User: The target is a PIN domain-containing protein from Methylocystis: MLDTNISSFIIRKASEPLKRHLEKTPPADLSVSVLTEAELRFGVAKTAHATNLARLVENFLSHVAILPWTSEAAAEYALLRCDPAAKGLSLTNMDMLIAAHARAAGAVLVTNDAALLKLAPIMKVVDWTRDS

The starting binder is a nanobody: QVQLVESGGGLVQAGGSLRLSCAASRRSEGIAEMAWFRQAPGKEREFVAKIIWLKSITTYGDSVKGRFTISRDNAEYLVYLQMDSLKPEDTAVYYCAASNWYDVLYLNDEFKYWGQGTQVTVSS

A model of the two together, with the target as the first chain:
Amino acid sequence: MLDTNISSFIIRKASEPLKRHLEKTPPADLSVSVLTEAELRFGVAKTAHATNLARLVENFLSHVAILPWTSEAAAEYALLRCDPAAKGLSLTNMDMLIAAHARAAGAVLVTNDAALLKLAPIMKVVDWTRDS
Amino acid sequence: QVQLVESGGGLVQAGGSLRLSCAASRRSEGIAEMAWFRQAPGKEREFVAKIIWLKSITTYGDSVKGRFTISRDNAEYLVYLQMDSLKPEDTAVYYCAASNWYDVLYLNDEFKYWGQGTQVTVSS
Repeated sequence: MLDTNISSFIIRKASEPLKRHLEKTPPADLSVSVLTEAELRFGVAKTAHATNLARLVENFLSHVAILPWTSEAAAEYALLRCDPAAKGLSLTNMDMLIAAHARAAGAVLVTNDAALLKLAPIMKVVDWTRDS
Repeated sequence: QVQLVESGGGLVQAGGSLRLSCAASRRSEGIAEMAWFRQAPGKEREFVAKIIWLKSITTYGDSVKGRFTISRDNAEYLVYLQMDSLKPEDTAVYYCAASNWYDVLYLNDEFKYWGQGTQVTVSS
């Protein structure tokens, strides 16, 4: 599961290591949360004269699996927010919702956010903007 | 390398129907989009229809909207073009085309893989 920032990097073609990781990933395994869709669509809606950005966002969203929010993801959010491993991290509510969604889906969260990467003890999280 | 093989072309009366097929010779794991184009003698190649593989999202050229339907077979790596209410102006060589998802997502590329084409002739 790609977070919103990684999705933005793909749309803007901003990372060579990210391209290399994408080349190794079957298209069917690539997903985003519906919450990432919401954030990308908001980024278009708030931008004046966004015809080209809108086209790029629609193209990206058309080629990835968009996972709906579920009651299971809501349960994982509650557990994650109370987890000692998440305490003291600078996570927004949106970051926690996306991380919980990745856990509920059994997905690896792809992010470059340092706070999300510190969740590694309790979930699968990787940074594809770094060469491994 | 993806190889594309078209079939189902032929001669048909105006107002008739024809179904074209395109088989991908490789697994479709790298294919993001498949499309049909056509070229009439002395004319430029024209977009006919496109399908986004993962979500089966379809797009049509204005000249074929409401008459042609693109579809896929999930089990067989096949794409179909159902052509209804055929007109003499639909006479062309029809080409199957494909692009991989890396090219679509990262490079915004055009279709890289092309079939040899199949002739469709619509008699009045």

Where do they meet?

Reply: With each chain numbered sequentially, not by an antibody scheme, the binder's CDR3 lies across target Lys13, Leu22, Pro27 and Phe60. CDR2 meets target Leu61 through Val64, and CDR1's Glu33 hydrogen-bonds to target His63. All structures and changes in binding here are predicted, not measured.

User: The first trial is Leu54Ser in CDR2, where leucine rests against target Val64. Is binding enhanced?

Reply: No, predicted binding is greatly diminished. The variant cannot be placed on the target reliably, so its contacts are unknown. Small, polar serine probably gives up an important hydrophobic contact.

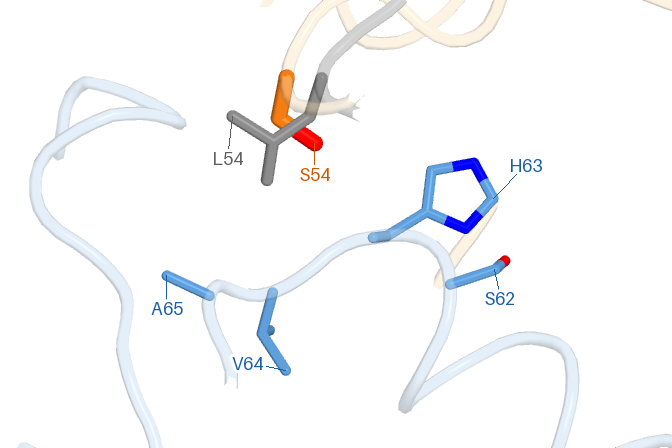
Leu54Ser beside target Ser62 to Ala65, with the old side chain gray, the new one orange and target residues blue. Here and below, any dashes link polar atoms that lie close in one sampled model; only those that persist from model to model count as bonds in the text.

User: CDR3's Trp101 touches target Leu22, Pro27 and Leu30. With Trp101Leu, would binding get stronger?

Reply: Yes, it is predicted to strengthen, making this the incumbent, the best design so far and the basis for further substitutions. Leucine contacts target Leu30 and His63, though binder Tyr106 loses a hydrogen bond to target Ser15's backbone. A smaller aliphatic side chain may fit this nonpolar patch more comfortably.

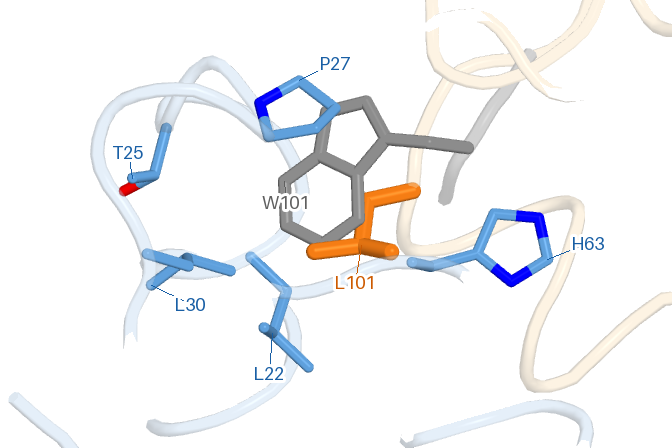
Trp101Leu among target Leu22, Pro27, Leu30 and His63.

User: CDR1's Ser28 has no lasting target contact. Is Ser28Asn favourable?

Reply: It is predicted to be neutral, so serine stays. Asparagine finds no steady partner either, which probably explains the indifference.

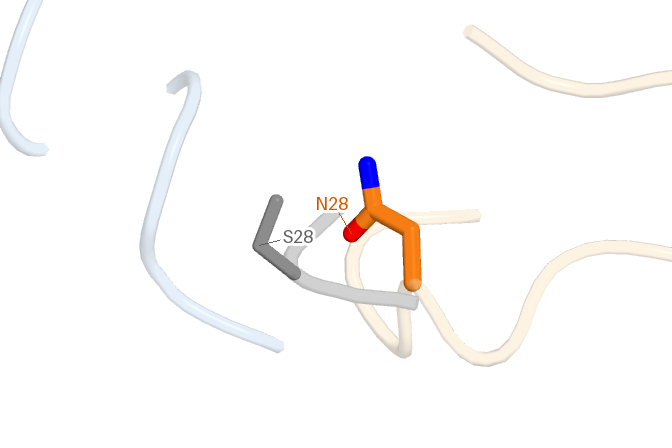
Ser28Asn, with no target residue near enough to draw.

User: CDR3's Tyr102 lies against target Lys19 and Glu23. Should Tyr102Phe keep, gain or lose binding?

Reply: It is expected to keep it, and the incumbent stands. Phenylalanine holds both contacts and adds target Leu22, suggesting that the hydroxyl contributes little.

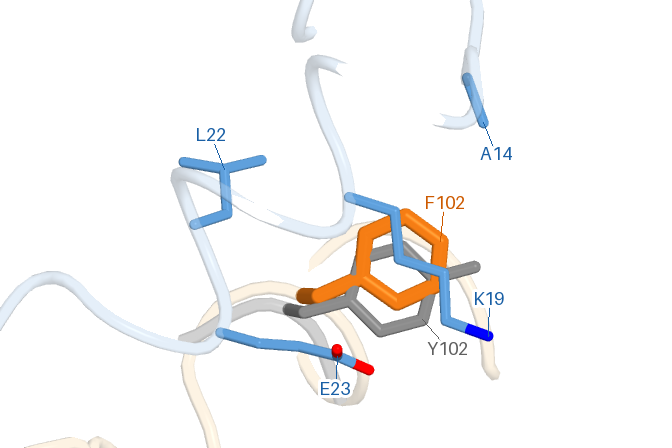
Tyr102Phe with target Lys19, Leu22 and Glu23.

User: CDR1's Ala32 grazes target Pro27 and His63. Does Ala32Pro enhance binding?

Reply: No, modelled binding is diminished. Proline settles against target Pro27 but no longer reaches His63. Its ring restricts the backbone and removes an amide hydrogen, which may strain the loop.

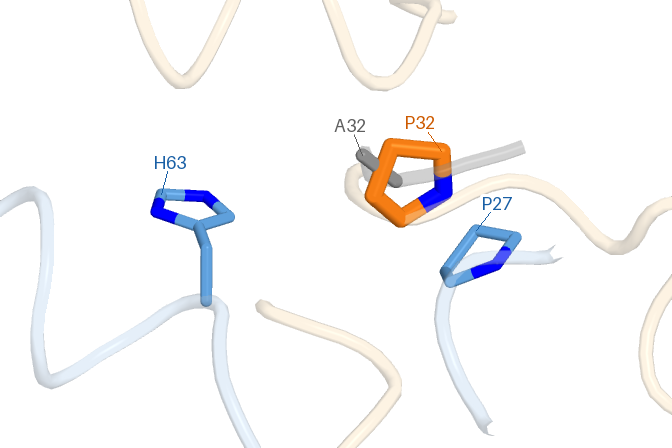
Ala32Pro near target Pro27 and His63.

User: CDR1's Ile31 just brushes target Pro27. Would Ile31Val make binding stronger?

Reply: No, computed binding stays about the same, and isoleucine remains. Valine makes the same faint contact, so the missing methyl group seems dispensable.

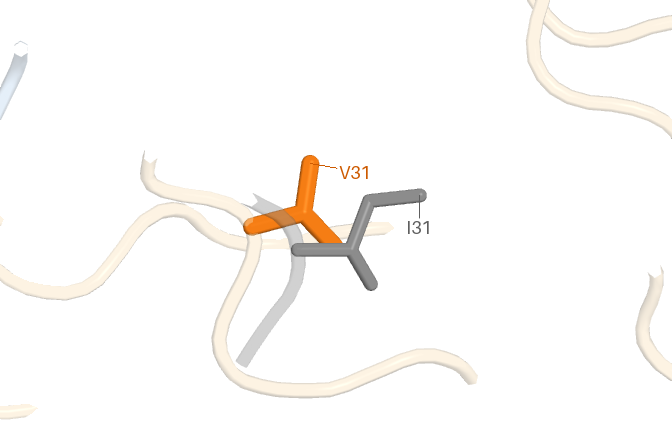
Ile31Val, with no target residue within drawing range.

User: CDR2's Lys55 touches target Ser62 and hydrogen-bonds to the backbone of Leu61 and Val64. Is Lys55Arg a favourable change?

Reply: The prediction is neither favourable nor harmful, so lysine stays. On the target, arginine keeps Ser62 and the Val64 bond, loses the Leu61 bond and reaches Ile66. The gain and loss may cancel.

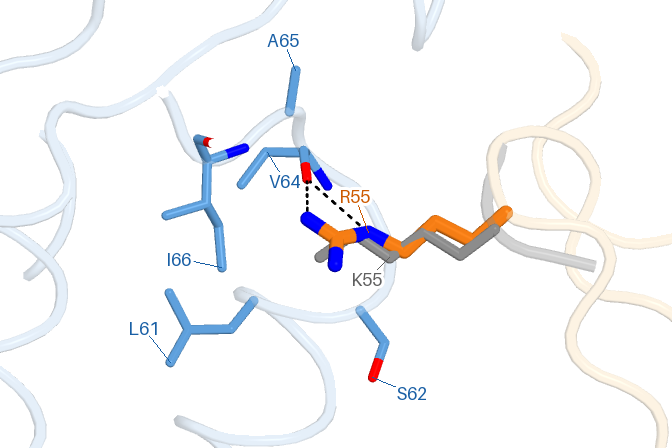
Lys55Arg alongside target Leu61, Ser62, Val64 and Ile66.

User: CDR2's Ile57 scarcely reaches target Ser62. Does Ile57Tyr keep, gain or lose binding?

Reply: It is predicted to keep it, leaving the incumbent in place. Tyrosine sits more fully against Ser62. Binder Tyr102 gains target Ala14, while binder Tyr106 trades target Ile10 and Leu22 for a bond to Lys13's backbone. Binder Asp103 also nears target Glu23, another negative charge, so the changes plausibly offset one another.

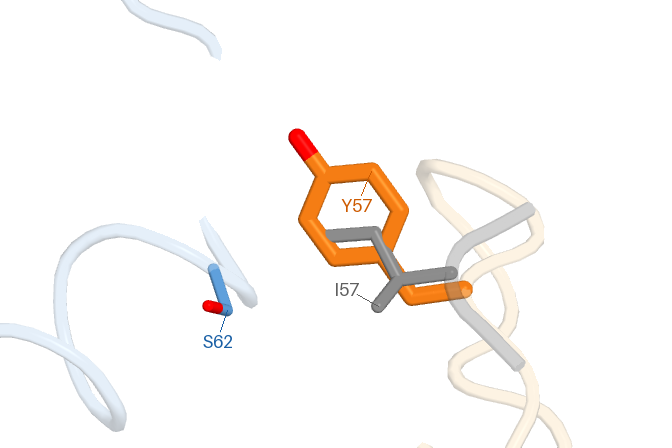
Ile57Tyr next to target Ser62.

User: Binder Leu101 contacts target Leu30 and His63. Is binding enhanced by Leu101Ala?

Reply: No, it is predicted to diminish. Alanine only skims target Leu22 and Leu30, although binder Leu105 picks up Leu22. This patch apparently suits a medium-sized hydrophobic residue, with alanine too small and tryptophan perhaps too bulky.

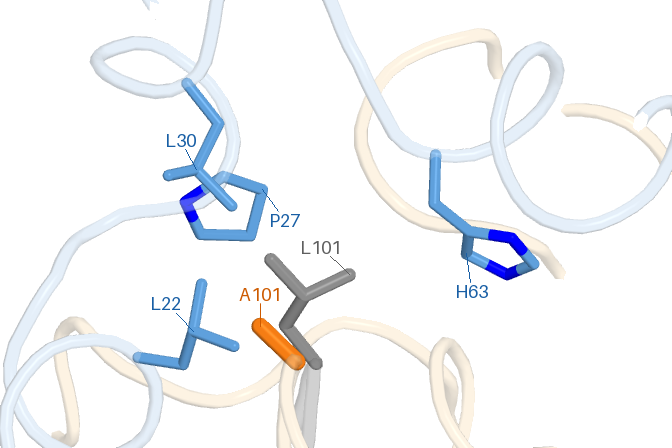
Leu101Ala among target Leu22, Pro27, Leu30 and His63.

User: CDR1's Gly30 lightly touches target Pro26 and Pro27. If the binder carried Gly30Leu, would binding get stronger?

Reply: Yes, predicted binding gets much stronger, and this becomes the incumbent, retaining Trp101Leu. The new leucine lies along target Lys24, Thr25 and Pro26. Binder Leu101 gains target Thr25, and binder Tyr106 hydrogen-bonds to the backbone of target Ala14 and Ser15. Leucine probably buries surface that glycine cannot cover, and may also steady the loop.

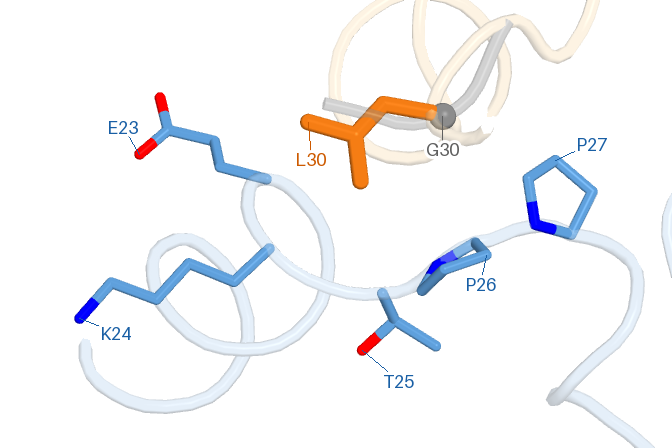
Gly30Leu beside target Glu23 to Pro27.

User: Binder Ile31 still only grazes target Pro27. Is Ile31Asn favourable?

Reply: No, the prediction is unfavourable. Asparagine grazes Pro27 too, but CDR3's contacts shift. Binder Leu105 exchanges target Ile10 for Leu22, and binder Tyr106 swaps its bonds to the target backbone at Ala14 and Ser15 for one at Ile10. A polar residue here may unsettle the loops indirectly.

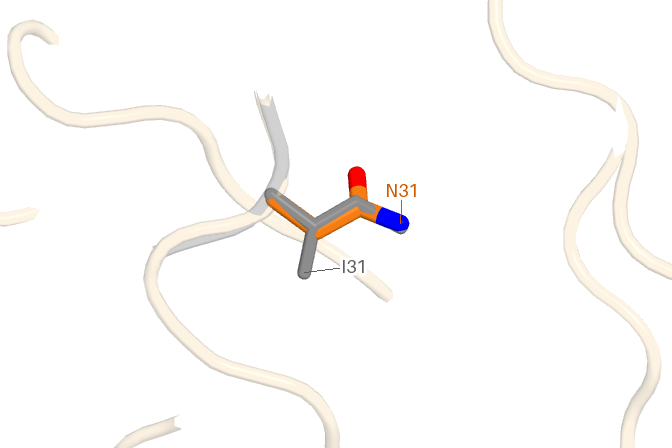
Ile31Asn, with no target residue close enough to show.

User: From that same light contact with target Pro27, should Ile31Leu keep, gain or lose binding?

Reply: It is expected to lose binding. Leucine still brushes Pro27, and binder Leu54 gains target Ala65, so the contacts don't explain the loss. Since valine is tolerated in the earlier incumbent, the loop may prefer a side chain that branches at the beta carbon, as valine and isoleucine do.

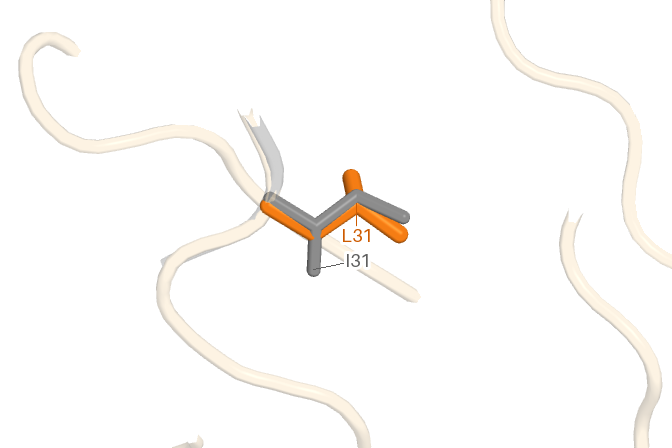
Ile31Leu, with the target beyond drawing range.

User: CDR3's Tyr106 touches target Ile10, Lys13, Ala14 and Leu22, besides its two hydrogen bonds to the target backbone. Does Tyr106Met enhance binding?

Reply: No, predicted binding is essentially unaltered, and tyrosine stays. Methionine retains only Lys13 and Leu22, while binder Leu105 gains target His63. Nonpolar packing may make up for the missing bonds.

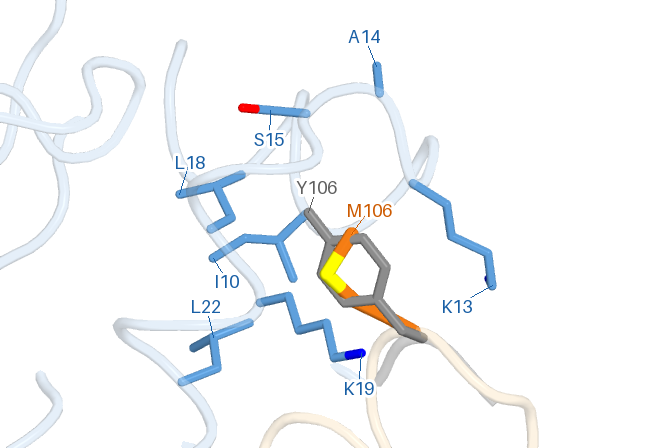
Tyr106Met with target Ile10, Lys13, Ala14, Ser15 and Leu22.

User: CDR3's Val104 leans on target His63, and its backbone hydrogen-bonds to target Asn59. Would Val104Ile strengthen binding?

Reply: No, it is predicted to weaken instead. Isoleucine keeps His63 but loses the Asn59 bond, and binder Tyr106 loses its bond to target Ala14. The extra bulk may nudge the loop out of position.

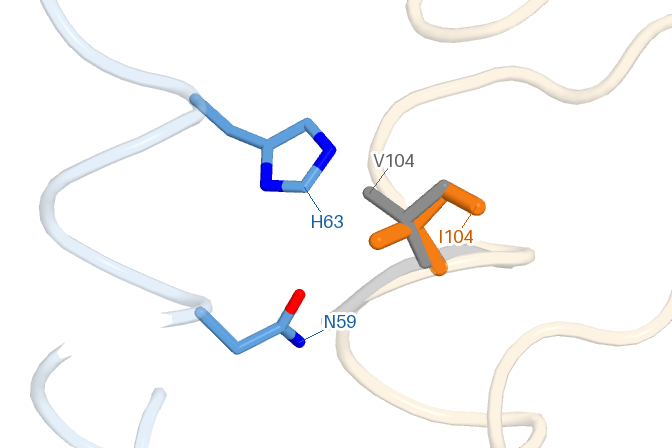
Val104Ile near target Asn59 and His63.

User: CDR1's Glu29 sits against target Pro26. Is Glu29Leu a favourable substitution?

Reply: No, it is predicted to be strongly unfavourable. Leucine still meets Pro26, but binder Tyr106 loses its bonds to target Ala14 and Ser15. Tyr106Met sheds those without apparent cost, so the contacts hardly explain so large a drop. Glutamate's charge or affinity for water may matter here.

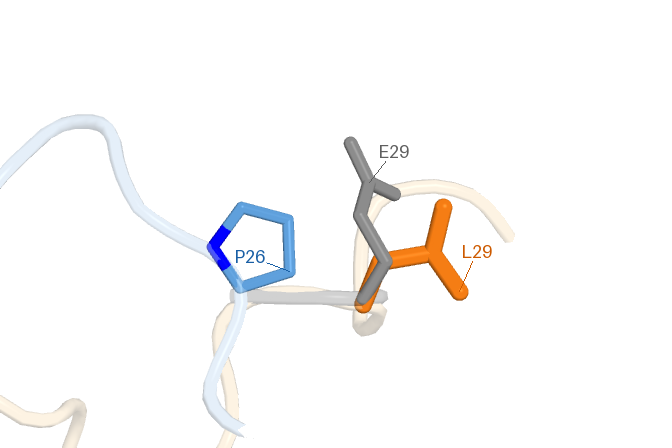
Glu29Leu beside target Pro26.

User: Which design is best overall?

Reply: The one carrying Trp101Leu and Gly30Leu, which has a confidently modelled interface and is predicted to bind far better than the start: QVQLVESGGGLVQAGGSLRLSCAASRRSELIAEMAWFRQAPGKEREFVAKIIWLKSITTYGDSVKGRFTISRDNAEYLVYLQMDSLKPEDTAVYYCAASNLYDVLYLNDEFKYWGQGTQVTVSS

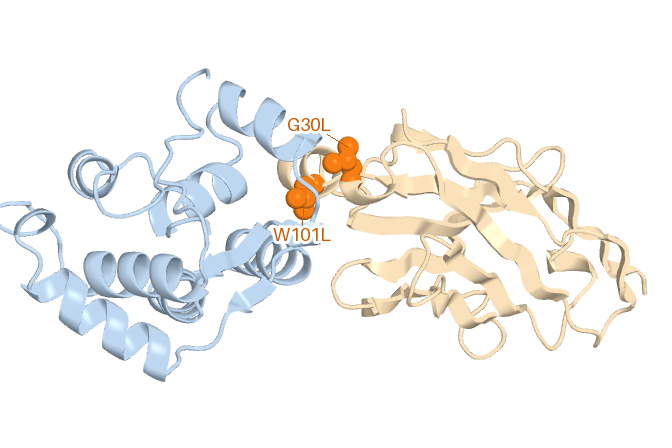
The whole complex, with the target pale blue, the binder pale orange and the side chains from Gly30Leu and Trp101Leu as orange spheres.

User: What does this target want from a binder?

Reply: The predictions favour leucine at three binder positions: 30 along target Lys24 to Pro26, 101 against target Leu22 and Leu30, and 54 on target Val64. They also favour keeping binder Glu29, Ala32, Val104 and a beta-branched hydrophobic residue at 31. Binder Glu33, Ile52, Leu105 and Asn108 contact the target too, but their preferences are untested.

The binder tolerates Asn28, Arg55, Tyr57, Phe102 or Met106 without predicted gain. The predictions argue against serine at 54, alanine or tryptophan at 101, proline at 32, isoleucine at 104, asparagine or leucine at 31, and leucine at 29. Added hydrophobic bulk appears to help only where it fits.